# Redesigning an antibody Fv against a Streptomyces chitin-binding protein

The target is a chitin-binding type-3 domain-containing protein from an unclassified Streptomyces, possibly a single domain of it: MAQSDWDFAKYSVKFAGVTPPTGTPTPTPTPTPTSCKPAWNSSTAYTGGTEVSYEQHNWKAKWWTQNEVPGASTWGPWQDEGAC

The starting Fv, numbered sequentially along its heavy (H:) and light (L:) chains, with prefixes marking only antibody residues: VH: DVQLQESGPSLVKPSQTLSLTCSVTGDSVTRGPSSWIRKFPGNRLEYMGYVNSQGIPFYNPSLKSRISITRDTSKNQYYLDLNSVTTEDTATYYCANIMAEYWGQGTLVTVSA VL: DIVLTQSPATLSVTPGNSVSLSCRASQSVDDNLHWYQQKSHESPRLLIKAASERASGIPSRFSGSGSGTDFTLSINSVETEDFGMYFCQQFSFPFFTFGGGTKLEIK

Structure prediction before any mutation:
């Protein structure tokens, strides 16, 4: 069963003096991968709310946009929706 | 807290250029506060344009040949220049972020001979 | 051009009663619609974003609904501080058009 990555990373080192748990941890569900939306195109005008893919991520337009690269700025029109 | 403050003349003569400054604290002009919106007498609002984080302007076509929005990141300010004004440009001018979530207090500009 | 038509233009209400304000778009704007309140001598204040999400600090008596072309702002149990202008704005199409506004006034 998979454990949460946060259980083993930084905090394991910080808790070296702590008594280990005696029970079996309940597994955390793994998120389902999302399929990629149609690819972003620099010449296409996108209405707000439209979803595209770019660089293996899905992006949703926060407002109308044209010729603005997804992820070029965190304050731009494209909201990162996660890997695909 | 984000604060936006408009400054500039309250009276401009026809055919001149209206120039306004938006001073920003609590956020960067490269992140969000980079739009101008105006309210005409009679409560009609118009989104004039904005500058994106890359410095690229997007202007309302009704104003395209007359409007310029620029910024100075070292002063954390951005600017409106509206050329060749007429009395129809009399309005309260607001600076705001692109999605209009934060607004300045507004400044009334009257265009009159 | 996208036109947002707000109705009614003026709405008279006794405090304590509930009201609904309409905003209709000439084309679908999905849920990309904000609602603003503007009281006399103040700047506009964001009430509702994305058709239905209350902005930070907005009382729960304000709610938004709708998608596509037909949107409603509801105010349950209007308080005296709620009187003023209400505007809708869309972000789906260029230049982020505003509606003409609804004036909420005391009856």
């Amino acid at each position: 069963m998979a454990q949460s990555d946060w259980d083993f990373a930084k905090y394991s080192v910080k808790f070296a003096g702590v008594t280990p748990p005696t029970g079996t941890p309940t597994p955390t569900p793994t998120p389902t991968p999302t399929s990629c939306k149609p690819a972003w195109n620099s010449s296409t005008a996108y209405t707000g709310g439209t979803e595209v893919s770019y660089e293996q991520h899905n992006w949703k337009a926060k407002w109308w946009t044209q010729n603005e690269v997804p992820g070029a700025s965190t304050w731009g029109p494209w909201q990162d929706e996660g890997a695909c | 807290d984000v604060q936006l403050q408009e400054s500039g003349p309250s009276l401009v003569k026809p055919s001149q250029t209206l120039s306004l400054t938006c001073s920003v604290t609590g956020d960067s002009v490269t992140r969000g506060p980079s739009s101008w919106i105006r309210k005409f007498p009679g409560n009609r609002l118009e989104y004039m344009g904005y500058v994106n984080s890359q410095g690229i302007p997007f202007y309302n076509p009704s104003l395209k040949s007359r409007i310029s929005i620029t910024r100075d990141t070292s002063k954390n300010q951005y600017y409106l220049d509206l050329n060749s004004v007429t009395t129809e440009d009399t309005a309260t001018y607001y600076c705001a972020n692109i999605m209009a979530e934060y607004w300045g207090q507004g400044t009334l500009v009257t265009v009159s001979a | 051009d996208i036109v947002l038509t707000q109705s009614p233009a003026t709405l008279s209400v006794t405090p304590g009663n509930s009201v609904s304000l309409s905003c209709r778009a000439s084309q679908s704007v999905d849920d990309n619609l904000h609602w603003y309140q503007q009281k006399s001598h103040e700047s506009p204040r964001l009430l509702i974003k994305a058709a239905s999400e209350r902005a930070s600090g907005i009382p729960s008596r304000f709610s938004g609904s709708g998608s596509g072309t037909d949107f409603t702002l509801s105010i349950n149990s209007v308080e005296t501080e709620d009187f003023g202008m209400y505007f809708c704005q869309q972000f789906s199409f260029p230049f982020f058009t505003f509606g003409g506004g609804t004036k909420l006034e005391i009856k």

All structures, and all verdicts on whether binding rises, falls or holds, are computed rather than measured.

## The loops facing Trp63 and Glu68

H:Arg31 rests against the target's Trp75, and H:Ile98 against Trp63. What happens with H:R31G and H:I98F?

Result: The mutant is predicted to bind worse than the starting design. It cannot be placed reliably on the target, so contacts offer no explanation.

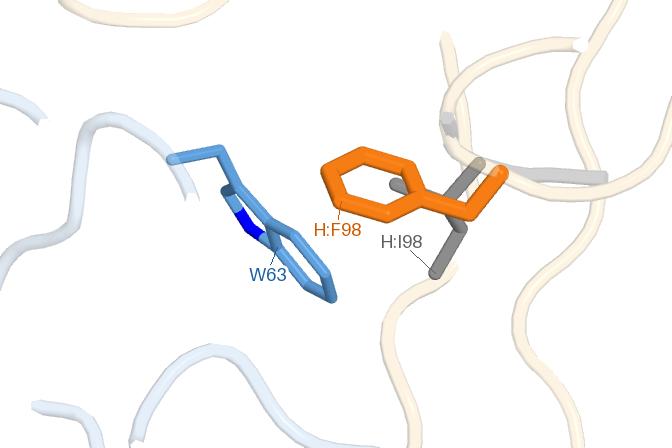
H:I98F beside Trp63, overlaid on the earlier pose, with the old side chain gray, the new one orange and target residues blue. Only one of the repeated predictions is pictured each time, with dashes for its possible hydrogen bonds; only those that persist from model to model count as bonds in the text.

What about L:F93Y and L:F96M, which replace rings lying against Thr47 and Trp63, respectively?

Result: The modelled interface deteriorates. The binding position is again uncertain, and neither mutation can be singled out.

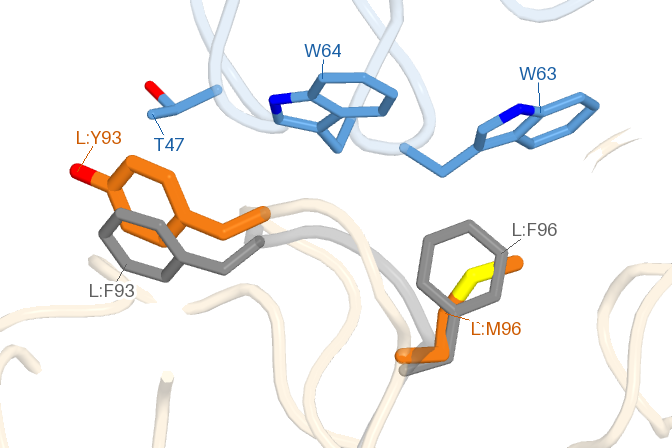
L:F93Y and L:F96M overlaid on the earlier pose, with Thr47, Trp63 and Trp64.

H:Asn52 hydrogen-bonds to Glu68, while H:Phe58 grazes Gln66 and Glu68. How do H:N52H and H:F58N fare?

Result: This pair is also predicted to bind worse. Disturbing the hydrogen bond could matter, but there is no dependable model of the complex to check.

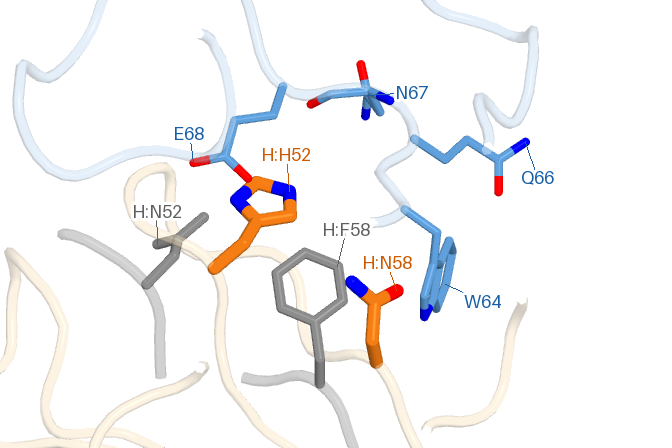
H:N52H and H:F58N with Trp64, Gln66, Asn67 and Glu68.

H:Tyr50 only brushes Trp63, Trp64 and Glu68, and L:Asn32 sits against Gly48, hydrogen-bonding to its backbone. What do H:Y50W and L:N32K do?

Result: The modelled interface improves, and this mutant becomes the incumbent, the best design so far. H:Trp50 packs against both tryptophans, while L:Lys32 hardly reaches Gly48. As the Fv shifts, H:Pro33 meets Trp63, H:Met99 meets Trp6 and H:Ser53 hydrogen-bonds to Glu68, though L:Phe96 leaves Trp63. The larger indole plausibly fills space beside the target's rings, but it is not tested alone.

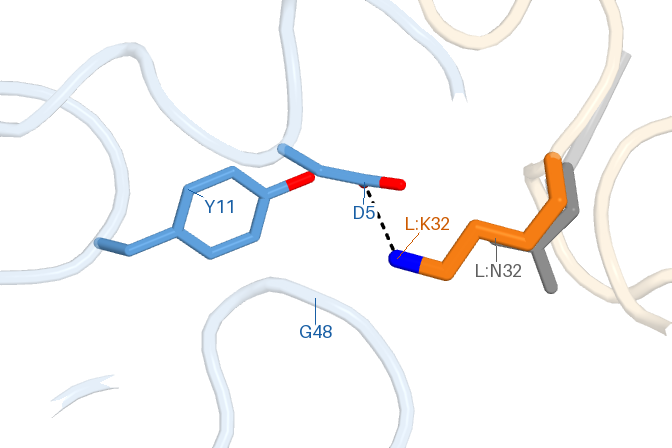
L:N32K with Asp5, Tyr11 and Gly48, the old binder overlaid on the new pose.

## CDR-H2 and the CDR3 loops

In the incumbent, H:Gln54 lies against Glu68 and H:Ile98 against Trp63. What follows from H:Q54R and H:I98V?

Result: The mutant is predicted to bind better and takes over as incumbent. H:Arg54 lies along Asn67 and Glu68 and hydrogen-bonds to the Asn67 backbone, while H:Val98 still reaches Trp63. The pose moves, separating H:Trp50 from Trp64 and H:Met99 from Trp6. A long, positive side chain may suit the acidic surroundings of Glu68, though valine could share the credit.

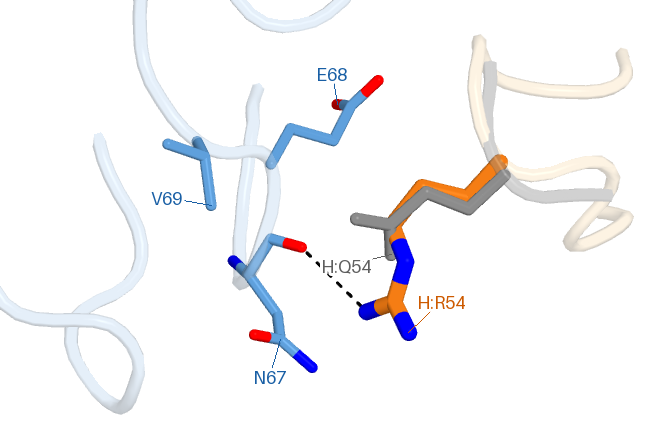
H:Q54R with Asn67, Glu68 and Val69.

H:Arg31 still leans on Trp75, and H:Val98 on Trp63. How does the design respond to H:R31V and H:V98F?

Result: The modelled interface deteriorates. H:Val31 scarcely reaches Trp75, while H:Phe98 contacts both Trp63 and Trp75. H:Trp50 regains Trp64, but L:Lys32 loses a hydrogen bond to the Gly48 backbone that it makes in the incumbent. Arginine's long, flat-ended side chain may cover an indole better than valine can, or phenylalanine may push the Fv out of place.

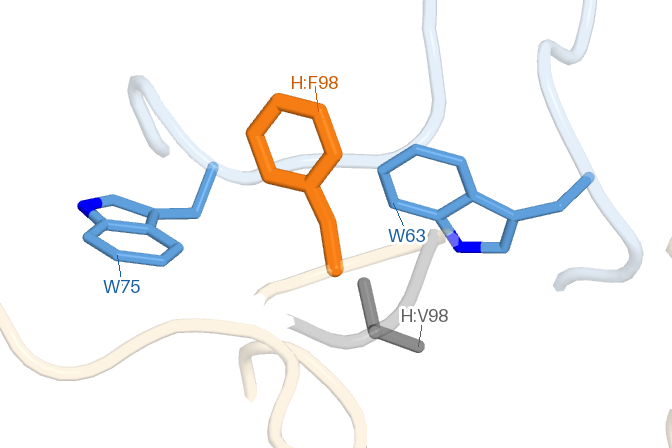
H:V98F with Trp63 and Trp75, the old binder overlaid on the new pose.

Neither H:Asn97 nor L:Phe91 holds a steady target contact in this incumbent. What comes of H:N97D and L:F91W?

Result: Predicted binding is about the same, and the incumbent stays. H:Asp97 remains out of contact and L:Trp91 only skims Gly48 and Lys62, so probably neither adds much useful surface.

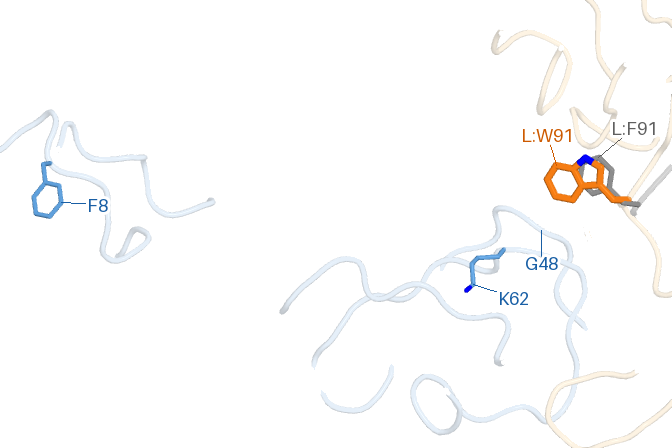
L:F91W with Phe8, Gly48 and Lys62.

H:Asn52 now nestles against Glu68, and L:Phe91 has no regular partner. What is the effect of H:N52S with L:F91L?

Result: The mutant is predicted to bind worse. H:Ser52 keeps only a faint contact with Glu68. L:Leu91 gains packing with Trp63 and a backbone hydrogen bond with Trp64, and H:Trp50 reaches Trp64. Those gains make the shortened side chain at H:52 the likelier cause.

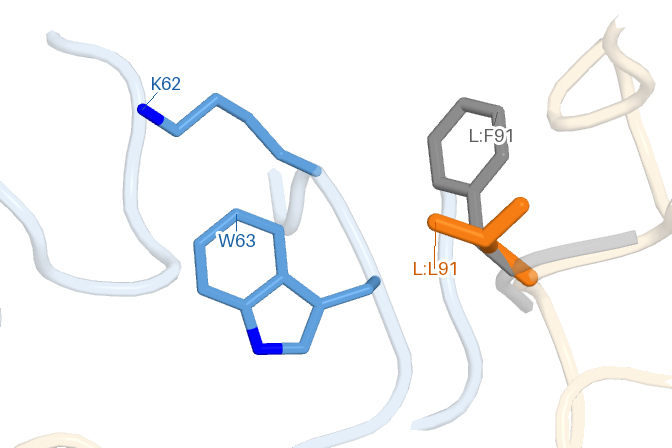
L:F91L with Lys62 and Trp63, the old binder overlaid on the new pose.

## The edges of the site

H:Glu101 sits near the like-charged Asp5, and H:Tyr102 has no steady contact. Where do H:E101L and H:Y102K lead?

Result: The modelled interface deteriorates sharply, despite the removal of that charge pairing. Neither new residue engages the target. In the shifted pose H:Trp50 reaches Trp64, but L:Lys32 gives up its Gly48 hydrogen bond, presses on Lys62 and approaches the positive Lys60. The harm may be indirect, through a change in how the base of CDR-H3 supports the Fv.

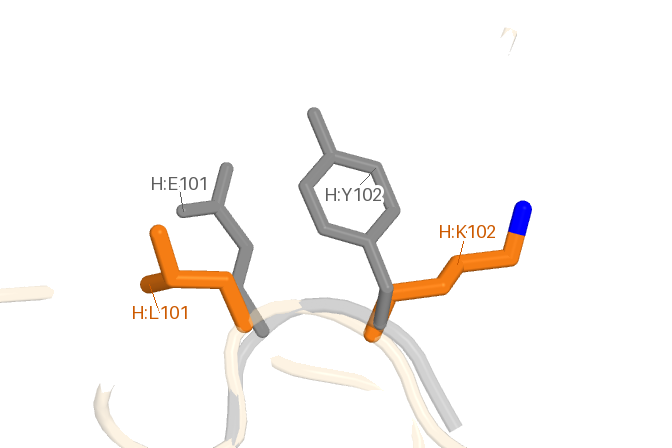
H:E101L and H:Y102K, the old binder overlaid on the new pose, with no target residue near enough to draw.

H:Ser53 hydrogen-bonds to Glu68 through its backbone and side chain, and L:Lys32 contacts Gly48 and bonds to its backbone. What about H:S53T and L:K32V?

Result: This mutant is predicted to bind better, making it the new incumbent. H:Thr53 preserves the bonding to Glu68, and L:Val32 fits against Gly48 without a hydrogen bond. With the pose adjusted, L:Asp31 forms a salt bridge with Lys60, H:Met99 meets Lys62 and H:Trp50 regains Trp64. Removing a positive charge near the target's lysines may help, although threonine's share cannot be separated.

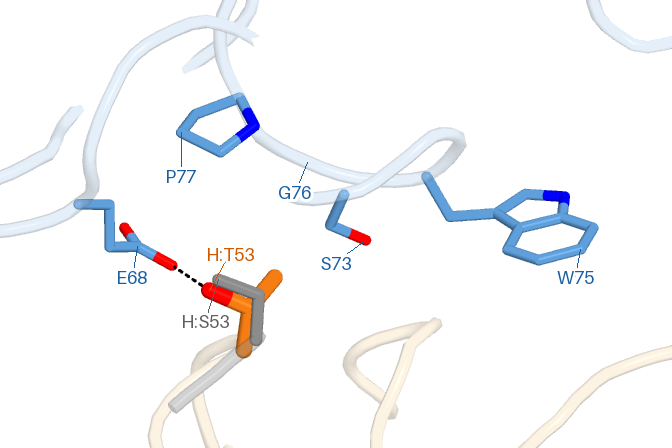
H:S53T with Glu68, Ser73, Trp75, Gly76 and Pro77.

H:Arg54 lies along Asn67 and Glu68, whereas L:Ser52 has no lasting contact. How do H:R54Y and L:S52K compare?

Result: The modelled interface deteriorates. H:Tyr54 stays against Glu68 and hydrogen-bonds to the Val69 backbone, but leaves Asn67. L:Lys52 finds no partner. Arginine's charge and reach may be worth more here than the new bond.

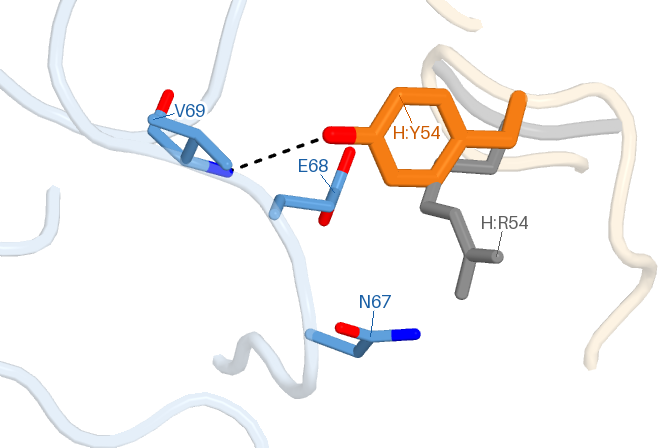
H:R54Y with Asn67, Glu68 and Val69.

## Around Trp63 and Trp64

In the current incumbent, L:Phe91 rests on Trp63 and shares a backbone hydrogen bond with Trp64, while L:Phe93 covers Thr47. What do L:F91K and L:F93Y change?

Result: Predicted binding holds roughly level, so the incumbent remains. Both new residues keep the old contacts, though H:Met99 leaves Lys62 and L:Phe96 leaves Trp64. Lysine's hydrocarbon stem can lie on a ring, and a backbone bond needs no particular side chain. The tolerance of tyrosine hints that L:F96M caused the earlier setback, albeit in a different background.

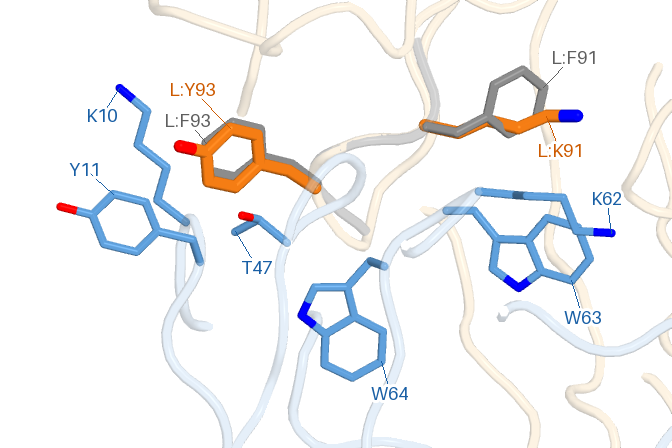
L:F91K and L:F93Y with Lys10, Tyr11, Thr47, Lys62, Trp63 and Trp64, the old binder overlaid on the new pose.

H:Thr53 hydrogen-bonds to Glu68, and L:Val32 sits against Gly48. What happens with H:T53I and L:V32G?

Result: The mutant is predicted to bind far worse. H:Ile53 loses the bonding to Glu68 and lies against Trp75 and Gly76 instead, while L:Gly32 loses touch with the target. L:Phe91 picks up Lys62, and L:Phe96 leaves Trp64. Isoleucine has no hydroxyl to offer a carboxylate and glycine has no side chain to pack, so both may contribute.

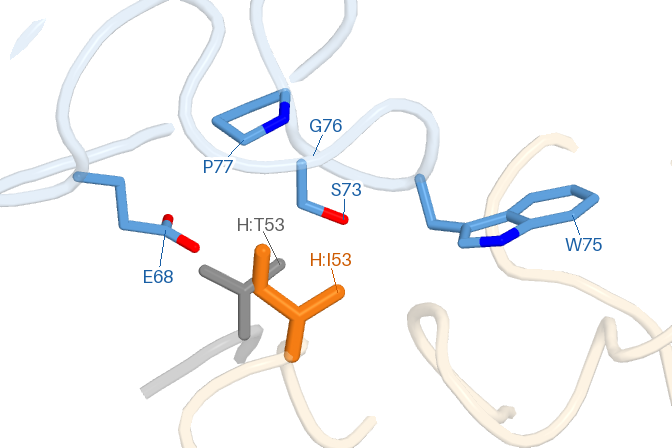
H:T53I with Glu68, Ser73, Trp75, Gly76 and Pro77.

H:Val98 and L:Phe91 both contact Trp63, and the latter's backbone bonds to Trp64. How does the pair H:V98P and L:F91L do?

Result: The modelled interface is essentially as good as before, and the incumbent is kept. Proline and leucine preserve those contacts, though H:Met99 slips off Lys62 and L:Phe96 off Trp64. Compact nonpolar side chains seem sufficient here, which further implicates H:N52S in the earlier mutant carrying leucine.

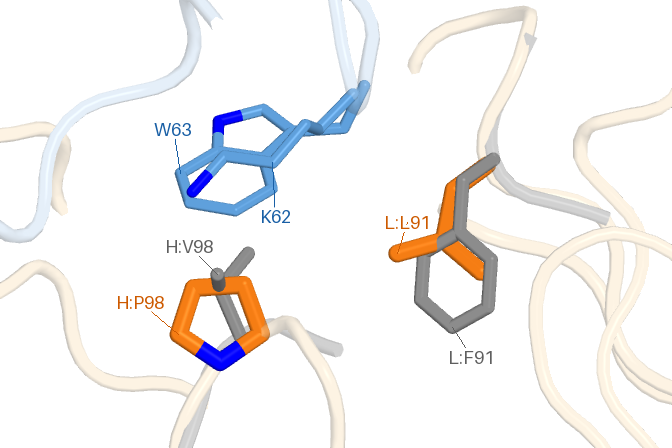
L:F91L and H:V98P with Lys62 and Trp63.

H:Pro33 also lies against Trp63. What if H:P33Y accompanies L:F91D, which replaces the phenylalanine touching Trp63 and bonded to Trp64?

Result: This mutant is predicted to bind worse. H:Tyr33 contacts and hydrogen-bonds to both Trp63 and Glu68, L:Asp91 keeps the old contacts, and H:Val98 reaches Trp75. However, H:Trp50 and L:Phe96 lose Trp63, and H:Met99 loses Lys62. Tyrosine may crowd out its neighbours, or burying aspartate beside an indole may be costly.

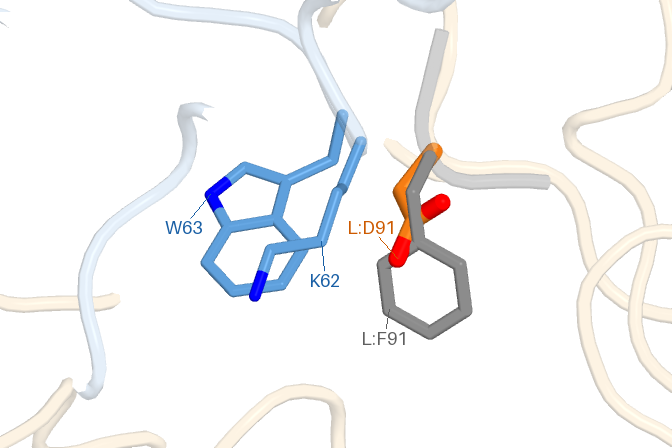
L:F91D with Lys62 and Trp63, the old binder overlaid on the new pose.

H:Trp50 spans Trp63 and Trp64, and H:Val98 touches Trp63. What is the effect of H:W50D and H:V98T?

Result: The modelled interface deteriorates greatly. H:Asp50 makes no steady contact, and H:Thr98 ends up against Trp6. The shift also breaks the bonding of H:Thr53 to Glu68 and pulls H:Arg54 from Asn67. Small polar groups probably cover the tryptophans poorly, and an acid may be unwelcome near Glu68.

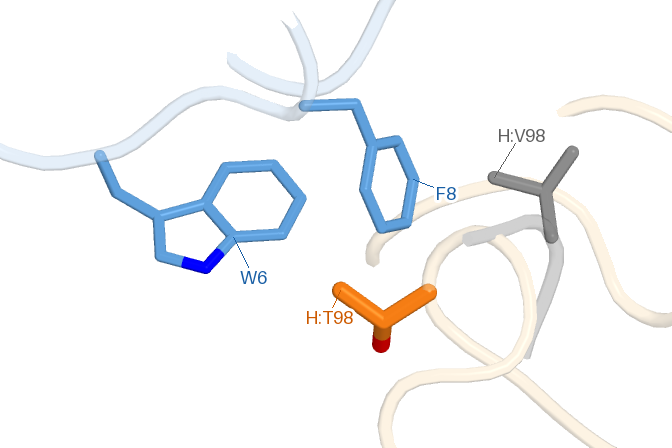
H:V98T with Trp6 and Phe8, the old binder overlaid on the new pose.

## The whole interface

The best design carries H:Y50W, H:S53T, H:Q54R, H:I98V and L:N32V. It is predicted to bind far better than the start, with a confidently modelled interface.

Its sequence is: VH: DVQLQESGPSLVKPSQTLSLTCSVTGDSVTRGPSSWIRKFPGNRLEYMGWVNTRGIPFYNPSLKSRISITRDTSKNQYYLDLNSVTTEDTATYYCANVMAEYWGQGTLVTVSA VL: DIVLTQSPATLSVTPGNSVSLSCRASQSVDDVLHWYQQKSHESPRLLIKAASERASGIPSRFSGSGSGTDFTLSINSVETEDFGMYFCQQFSFPFFTFGGGTKLEIK

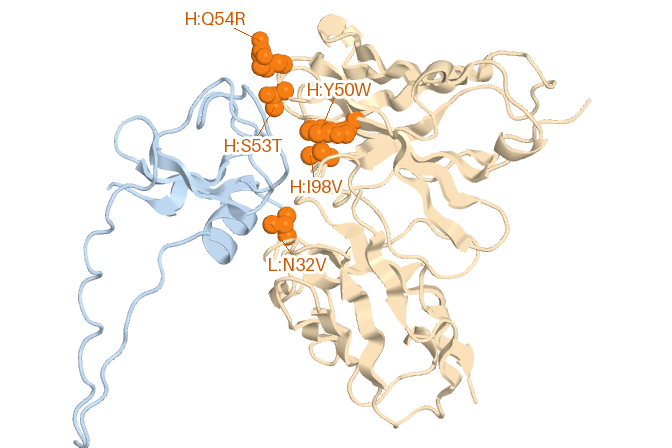
The final complex, with the target pale blue, the binder pale orange and side chains that differ from the start as orange spheres.

What does this target want from a binder? Because mutations came in pairs, each preference is an inference. The predictions favor nonpolar cover for Trp63 and Trp64: a large aromatic at H:50 and compact residues at H:33 and H:98, supported by H:Met99, L:Pro94 and L:Phe96. L:91 tolerates varied side chains, with its backbone bonding to Trp64.

Around Glu68, they favor asparagine at H:52, a small hydroxyl-bearing residue at H:53 and arginine at H:54, with H:Arg31 kept against Trp75. Near Gly48 and Lys60, they favor valine at L:32, the backbone bonding of L:Ser92 and an acid at L:31.

The predictions argue against small polar residues or extra bulk at H:33 and H:98 where these displace the tryptophan contacts, and against an acid at H:50, losing the hydroxyl at H:53, glycine at L:32, or replacing H:Glu101 and H:Tyr102 together.